Biochemist: The target is a DUF4296 domain-containing protein from Aestuariibaculum: MLKQFITYFFIILVATSCGNLSGPKKPENLIPKDKMVEVLIDARLVGSVNGTNKRLLEDKGYDLKNYVFEKHGIDSLQFAESNDYYTYHIKQYQEIFDKAIDSLEHLKNQLEIQKKKLDKERRQKELDSIKKIEKLKDSLLQLDKKKLDILEEDKEEGKLSRPLLEKDTLPQ

The starting minibinder is: SEAEALADEAAAYLKQGTDDSYRKAKKTLERLIKVVKETGELDDEMRLKILFADWIIAFYLGN

Modelled complex:
């Protein structure tokens, strides 16, 4: 008998808790799940802006929070009430976040590919600059070699006059 | 539990919607994470509550 009362109390408590744990009443202007995903993606990107870049944008008059709300045609109260509703609906909430995370991972991968392409192009420019320097260095070495050959030629002819090395820098 | 109480406190601060309440939510979230690490009380619901709080705090305050 006492065990049955404890069992019924626990069942009633669980049932009541499920109803009460449903949380707040559904807002009339609830942000739909698919739109909520897009809002959360943009919110994450805004939240990831470092302090220096955030100050530069804000000094130019950009309001990053307001940008997200205007883009999606929502306001801050609607966002807060929608968030409050979804936090009490774990299956919908998990679906929203899984989709947002998947989209951000895809964006990250695209940006990593683009970064690798830009780094490859930068390295190619550096290699091209090094090759130009090596080519110039080789040209200067050939010039020095030619000056030495002329000095040796004058010496063999028995000349006592000073050679004009600058005239012989390039045969062009 | 202490983790559930801290999660409810963080959610209450997020509902207030002021810069001061977001700063308080951040401090509460830091305490929650510490408690969860100490107790191991990290089910799917608690993970989602922590993820959401971190997401919203970063949106309003930045990282």
């Amino acid at each position: 008998m006492l065990k049955q009362f404890i069992t019924y109390f626990f069942i009633i408590l669980v049932a009541t808790s499920c109803g009460n744990l449903s949380g707040p009443k559904k807002p009339e202007n609830l942000i739909p799940k698919d739109k909520m995903v897009e809002v959360l993606i943009d919110a994450r990107l805004v939240g990831s802006v470092n302090g220096t870049n955030k100050r530069l944008l804000e000094d130019k008059g950009y309001d990053l929070k307001n940008y997200v709300f205007e883009k999606h045609g929502i306001d801050s109260l609607q966002f807060a009430e929608s968030n409050d509703y979804y936090t009490y609906h774990i299956k919908q909430y998990q679906e929203i976040f899984d989709k947002a995370i998947d989209s951000l991972e895809h964006l990250k991968n695209q940006l990593e590919i683009q970064k690798k392409k830009l780094d490859k192009e930068r390295r190619q420019k550096e290699l091209d600059s090094i090759k130009k320097i090596e080519k110039l260095k080789d040209s200067l070495l050939q010039l020095d070699k030619k000056k030495l050959d002329i000095l040796e030629e004058d010496k063999e002819e028995g000349k006592l006059s000073r050679p004009l090395l600058e005239k012989d820098t390039l045969p062009q | 539990s202490e983790a559930e109480a801290l999660a409810d406190e963080a959610a209450a601060y997020l509902k207030q919607g002021t810069d001061d309440s977001y700063r308080k939510a951040k401090k509460t979230l830091e305490r929650l994470i510490k408690v969860v690490k100490e107790t191991g009380e990290l089910d799917d619901e608690m993970r989602l509550k922590i993820l959401f709080a971190d997401w919203i705090i970063a949106f309003y305050l930045g990282n």

Structural biologist: All structures and binding outcomes here are computed predictions, not measurements.

Biochemist: Does the binder's Leu51→Ile variant hold on to the target more tightly?

Structural biologist: Seemingly not; its predicted grip loosens. Position 51, in the binder's third helix, rests against the target's Phe97 with either side chain. However, the binder shifts, and its Phe52 loses contact with the target's Thr87. Isoleucine branches closer to the backbone, which may alter how the helix sits in this setting. The starting design remains the current lead.

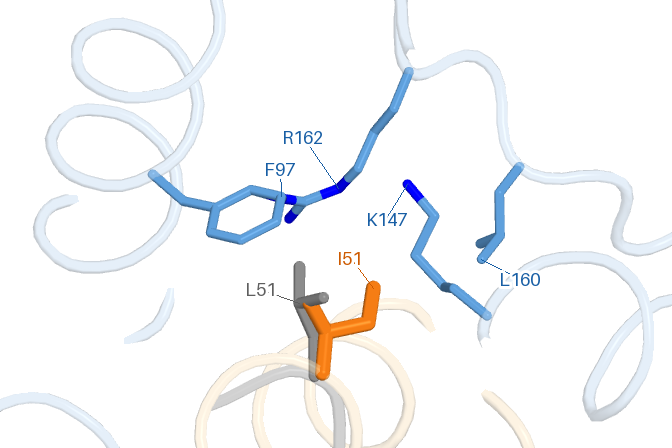
Leu51→Ile near target Phe97, with the old binder laid onto the new pose, the old side chain gray, the new one orange and target residues blue. Dashes in these pictures mark polar contacts in a single prediction; the discussion ignores those that don't recur across predictions.

Biochemist: Good or bad for binding: Trp55→Gly/Phe59→Glu?

Structural biologist: Very bad, by prediction, and no reliable docking emerges. In the current lead, Trp55 hydrogen-bonds to the backbone of target Leu40 and nestles among Leu40, Arg44, Phe97, Ala100, Ile101 and Leu104. One helical turn along, binder Phe59 meets target Ala43, Val46, Lys65, Val68, Phe69 and Phe79. Glycine would vacate one largely nonpolar pocket and glutamate would put a charge in the other, so either could be responsible.

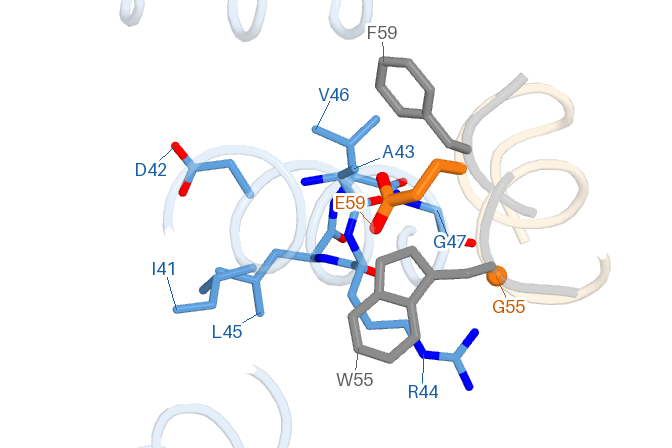
Trp55→Gly/Phe59→Glu laid onto the earlier pose, beside target Ala43, Arg44, Val46 and Gly47.

Biochemist: Does the Leu48→Ala variant still hold on to the target as well as before?

Structural biologist: No, it is predicted to hold on less well. Leu48, early in the binder's third helix, lies against target Ile90, Tyr93 and Gln94. Alanine is probably too short to cover that patch, although the variant's placement is too uncertain to confirm this.

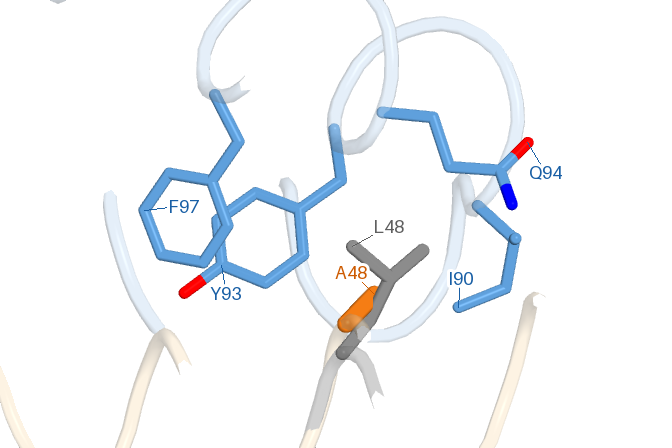
Leu48→Ala with target Ile90, Tyr93, Gln94 and Phe97.

Biochemist: After Phe59→Val, how well does this binder bind?

Structural biologist: Probably far less well, and the prediction gives no dependable arrangement for the pair. Valine is still hydrophobic, but it presumably cannot span the pocket from target Val46 to Phe79 as the ring does. Since this replacement comes alone, it suggests that size and shape matter here.

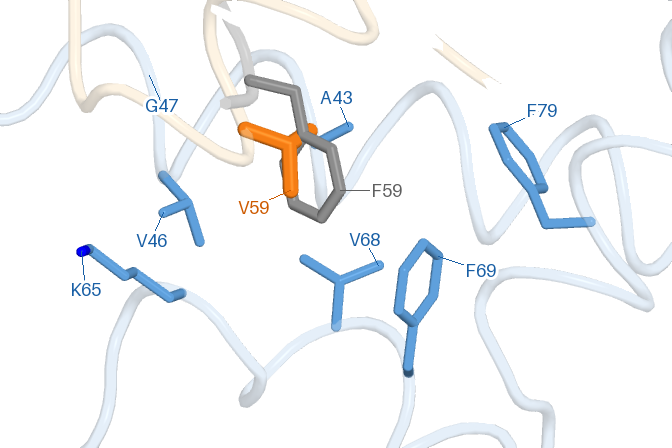
Phe59→Val among target Ala43, Val46, Val68, Phe69 and Phe79.

Biochemist: Can I order Phe52→Gln/Trp55→Leu without worrying about losing binding?

Structural biologist: No, predicted binding drops sharply, with no clear bound position. Binder Phe52, in the middle of the third helix, normally touches target Asn83, Thr87, Tyr93 and Phe97. Glutamine gives up that aromatic face, while leucine at 55 lacks tryptophan's breadth and side-chain hydrogen-bond donor. I can't separate their effects.

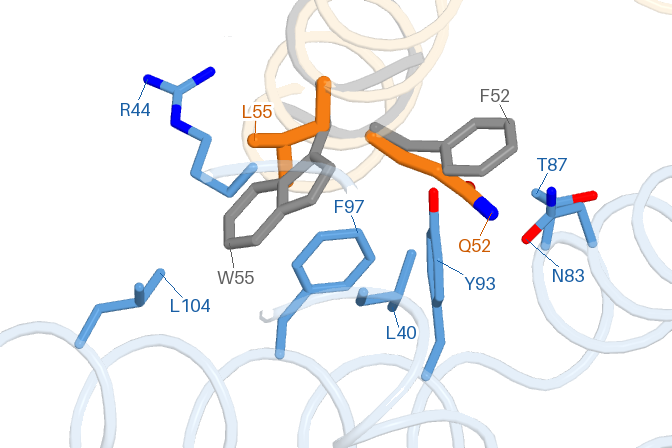
Phe52→Gln/Trp55→Leu laid onto the earlier pose, with target Leu40, Arg44, Tyr93 and Phe97.

Biochemist: Would you expect Ala10→Val/Phe52→Arg to loosen this binder's hold on the target?

Structural biologist: No, the predicted hold tightens greatly, and this becomes the current lead. Arg52 still lies against target Tyr93 and Phe97, and adds a hydrogen bond to Tyr93 and a salt bridge to Asp84. Its long stem and charged tip seem suited to aromatic rings bordered by an acid. Meanwhile, binder Lys15 gives up its own bridge to Asp84, and binder Ile56 leaves target Phe79. Position 10, in the first helix, has no persistent target contact before or after. Arginine is thus the likelier contributor, but neither replacement is tested alone.

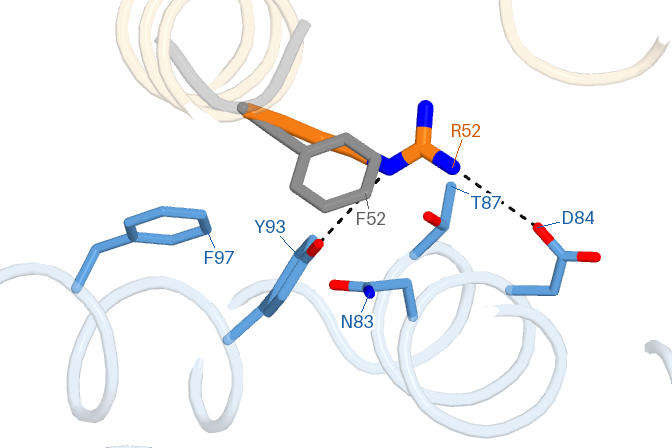
Phe52→Arg with target Asn83, Asp84, Thr87, Tyr93 and Phe97.

Biochemist: Building on that, does the Phe59→Asp variant hold on more tightly?

Structural biologist: Seemingly not; its modelled grip loosens drastically, and it finds no convincing seat. Aspartate is short and charged. Burying it near target Val68, Phe69 and Phe79 would strip away its water without restoring the ring's packing, which probably explains the loss.

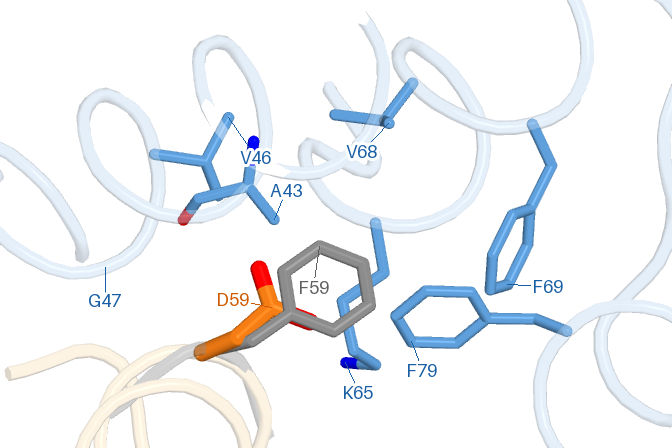
Phe59→Asp laid onto the earlier pose, among target Val46, Lys65, Val68, Phe69 and Phe79.

Biochemist: Is Trp55→Ile/Tyr60→Phe good or bad for binding?

Structural biologist: Bad, by a wide predicted margin, and the docking becomes uncertain. Binder Tyr60, late in the third helix, leans on target Lys65, and phenylalanine removes only its hydroxyl. Isoleucine at 55 removes both a broad ring and the hydrogen bond to target Leu40. I suspect that larger change, though the pair can't prove it.

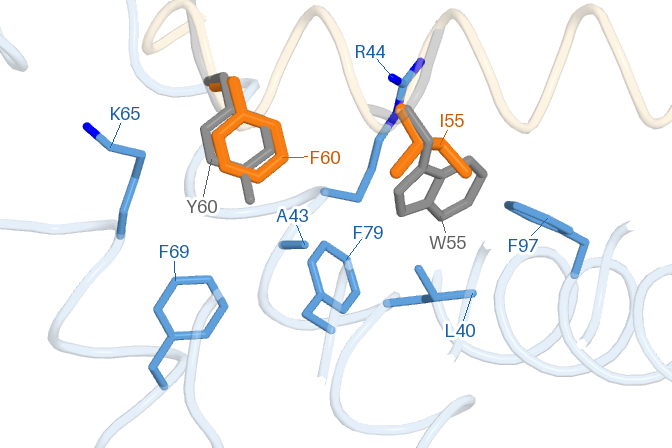
Trp55→Ile/Tyr60→Phe laid onto the earlier pose, with target Leu40, Arg44, Lys65 and Phe97.

Biochemist: Does Trp55→Phe/Tyr60→Leu still hold on as well as the current lead?

Structural biologist: No, its computed hold is much weaker, with no trustworthy bound structure. Phenylalanine keeps position 55 aromatic, but is smaller and cannot donate a hydrogen bond to the target's backbone. That hints that a ring alone is insufficient, although leucine at 60 may also fit less well against target Lys65.

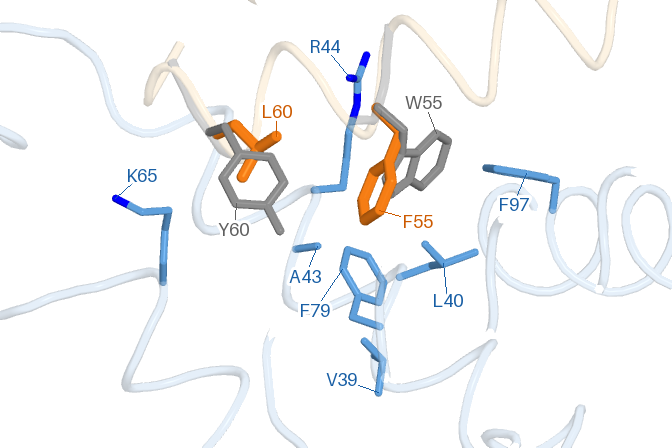
Trp55→Phe/Tyr60→Leu laid onto the earlier pose, near target Leu40, Arg44, Lys65 and Phe79.

Biochemist: How well does the binder do after Arg52→Gln/Phe59→Lys?

Structural biologist: It is expected to bind far less well, and where it sits is unclear. Neutral glutamine cannot keep arginine's salt bridge to target Asp84. Lysine brings a positive charge into the mostly oily pocket of binder Phe59, close to the target's own Lys65. Both plausibly hurt.

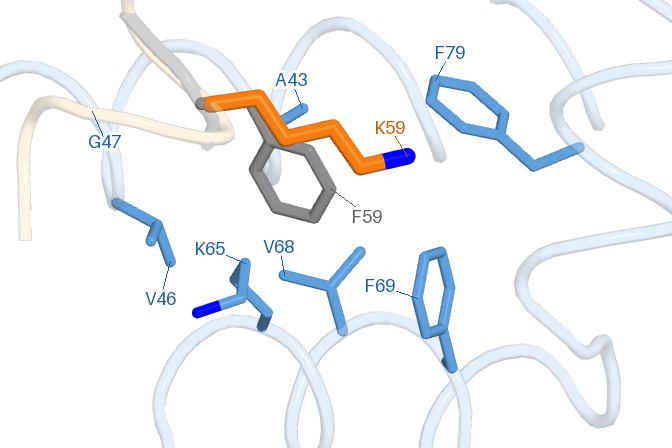
Phe59→Lys laid onto the earlier pose, among target Ala43, Lys65, Phe69 and Phe79.

Biochemist: Could I order Leu48→Ile/Phe59→Ile without risking binding?

Structural biologist: No, binding is predicted to drop. Ile48 keeps leucine's target partners in the current lead: Ile90, Tyr93, Gln94 and Phe97. Ile59 reaches target Ala43, Phe69 and Phe79, but no longer Val46, Lys65 or Val68. Binder Trp55 also loses target Ala100, and binder Asn63 loses its backbone hydrogen bond with target Gly47. An underfilled pocket at 59 is the natural reading, without ruling out a cost at 48.

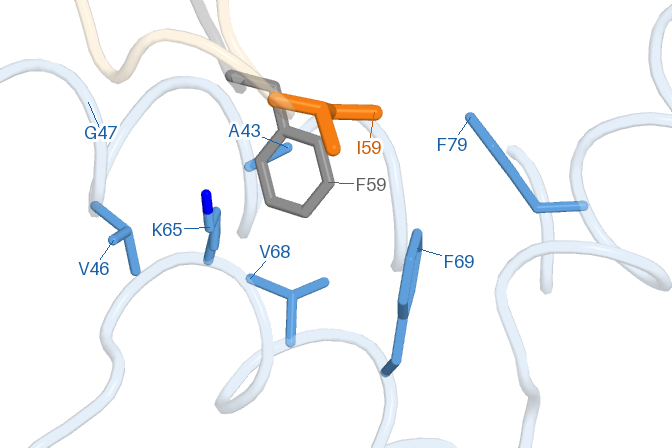
Phe59→Ile with target Ala43, Val46, Lys65, Val68, Phe69 and Phe79.

Biochemist: Would you expect Leu51→Lys/Ile56→Lys to loosen the hold?

Structural biologist: Yes, it loosens severely in the prediction, leaving no well-defined complex. In the current lead, Leu51 contacts target Ile101, while Ile56 only grazes target Asn83. Both flank the binder's main contact strip, where lysines might be partly buried without a compensating charge.

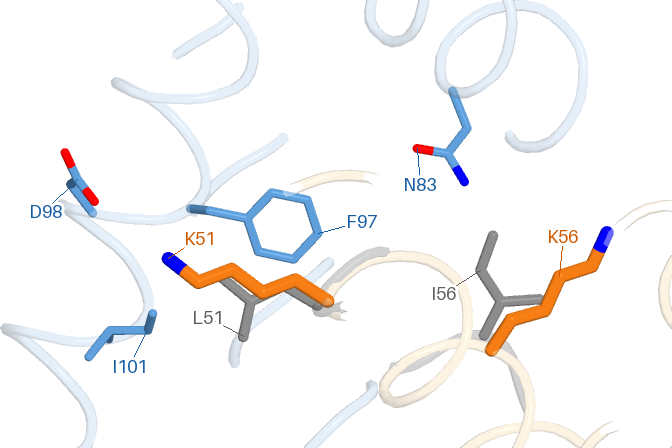
Leu51→Lys/Ile56→Lys with target Asn83, Phe97, Asp98 and Ile101.

Biochemist: Does the Val36→Ala variant grip the target more tightly?

Structural biologist: Seemingly yes; predicted binding improves, making this the current lead. Position 36 is in the binder's second helix, and neither side chain consistently touches the target. The binder does shift, perhaps because its helices settle together differently, but the contacts don't explain the gain.

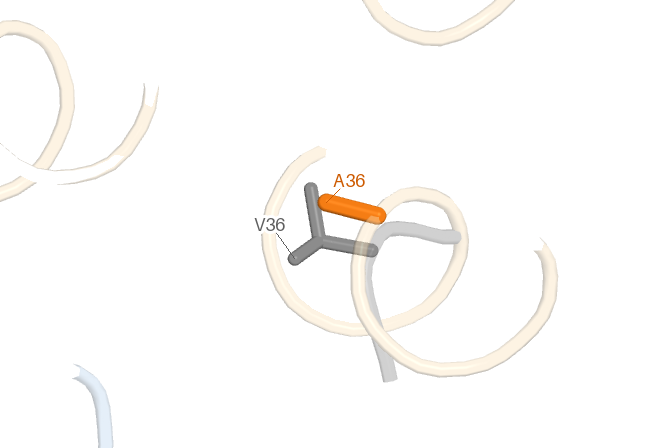
Val36→Ala, with the old binder laid onto the new pose and no target residue close enough to draw.

Biochemist: Good or bad for binding: Leu51→Ile/Ile56→Leu?

Structural biologist: Good, as modelled, and both replacements join the current lead. Leu51 touches target Phe97 in the preceding design, whereas Ile51 reaches both Phe97 and Ile101. At binder position 56, a glancing contact with target Asn83 gives way to packing against Phe79. Together they appear to widen the hydrophobic contact. Leu51→Ile alone is unfavorable in the starting design, so either its effect depends on the surrounding sequence or Leu56 outweighs its cost.

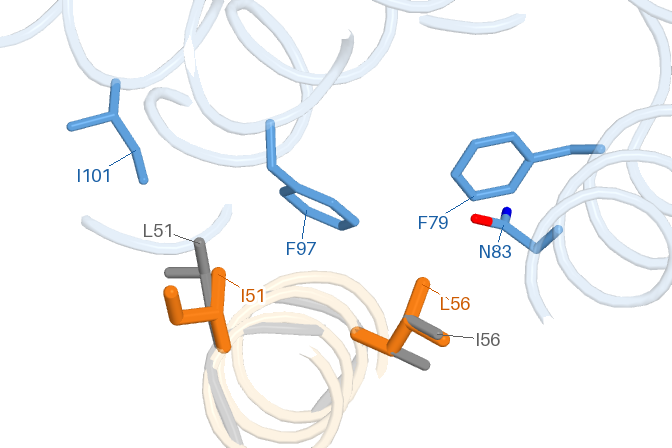
Leu51→Ile/Ile56→Leu, with the old binder laid onto the new pose, beside target Phe79, Asn83, Phe97 and Ile101.

Biochemist: Does the Ala58→Gln/Phe59→Gln variant hold on as well as before?

Structural biologist: No, it is predicted to hold on far less well, and it cannot be placed reliably. Binder Ala58 sits against target Gly47, where the helices probably leave little room for a longer side chain. Glutamine at 59 puts a polar amide where the ring meets nonpolar neighbors. Crowding and lost packing could each contribute.

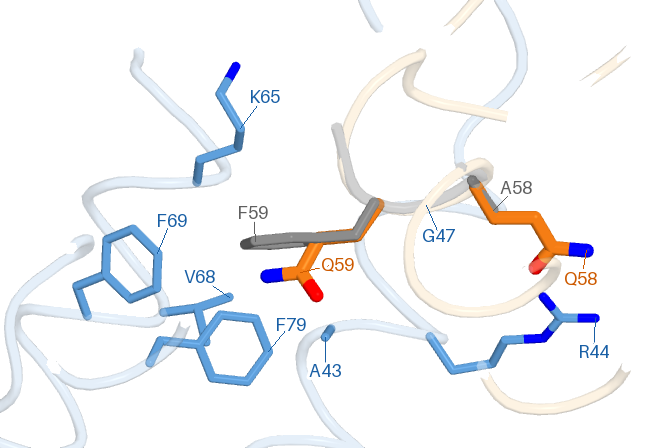
Ala58→Gln/Phe59→Gln laid onto the earlier pose, with target Ala43, Gly47, Phe69 and Phe79.

Biochemist: After Trp55→Asn/Gly62→Asp, how well does it bind?

Structural biologist: Probably much less well, with no settled geometry in the prediction. Asparagine can donate a hydrogen bond, but seems too small and polar to fill tryptophan's place between target Leu40 and Phe97. Gly62, in the binder's terminal loop, merely brushes target Gly47 and Lys54. I suspect position 55 more, though aspartate could also restrict that loop.

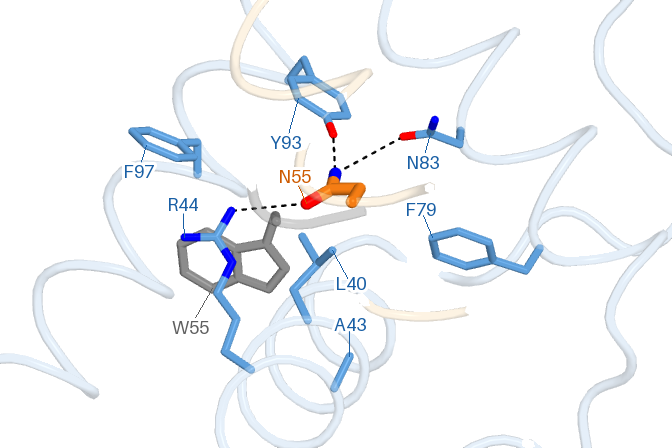
Trp55→Asn with target Leu40, Ala43, Arg44 and Phe97.

Biochemist: Can I order Asp8→Val/Leu56→Gln without worrying about binding?

Structural biologist: No, expected binding falls steeply. Position 8, in the binder's first helix, makes no lasting target contact either way. Gln56 loses leucine's contact with target Phe79, and the binder shifts. Its Arg52 trades packing against target Thr87 for a hydrogen bond there, and loses both the hydrogen bond to Tyr93 and contact with Phe97. Binder Asp44 newly meets target Gln94, evidently without compensating. A polar residue at 56 may unsettle the interface, though Val8 could contribute indirectly.

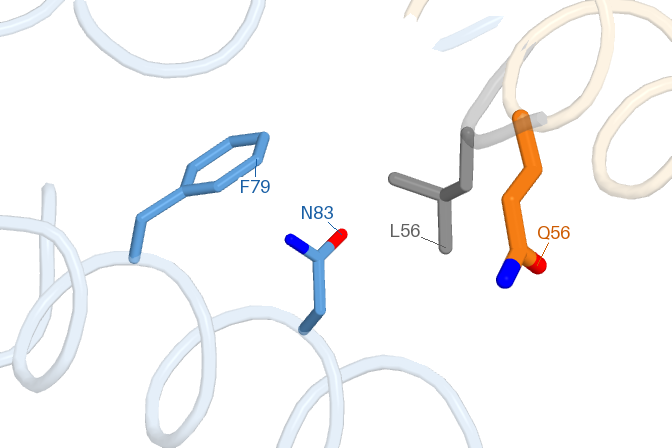
Leu56→Gln with target Phe79 and Asn83.

Biochemist: Which design comes out best overall?

Structural biologist: The one carrying Ala10→Val/Val36→Ala/Leu51→Ile/Phe52→Arg/Ile56→Leu. It is predicted to bind far better than the start, with a confidently modelled interface.

Its sequence is: SEAEALADEVAAYLKQGTDDSYRKAKKTLERLIKVAKETGELDDEMRLKIIRADWLIAFYLGN

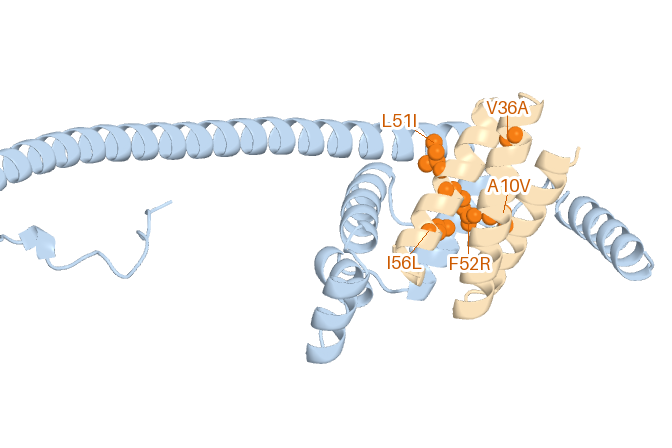
The whole final complex, with the target pale blue, the binder pale orange and side chains that differ from the start as orange spheres.

Biochemist: What does this target want from a binder?

Structural biologist: The predictions favor a helix with two aromatic anchors: tryptophan at 55, filling its pocket and hydrogen-bonding to the backbone of target Leu40, and phenylalanine at 59, reaching from target Val46 to Phe79. At binder position 52 they favor arginine, which pairs with target Asp84 while lying along Tyr93 and Phe97.

Around these, the best design places Leu48 against target Ile90 and Tyr93, Ile51 against target Phe97 and Ile101, and Leu56 against target Phe79; the last two are supported only as a pair. It also keeps a small Ala58 opposite target Gly47, Tyr60 beside target Lys65, and a salt bridge from Asp54 to target Arg44, though none is tested separately. Positions outside the interface can matter too, as binder Ala36 shows.

The predictions argue against shrinking Leu48 or either anchor, and against polar or charged side chains at 59. Paired replacements suggest the same caution about polarity at binder positions 51, 55 and 56.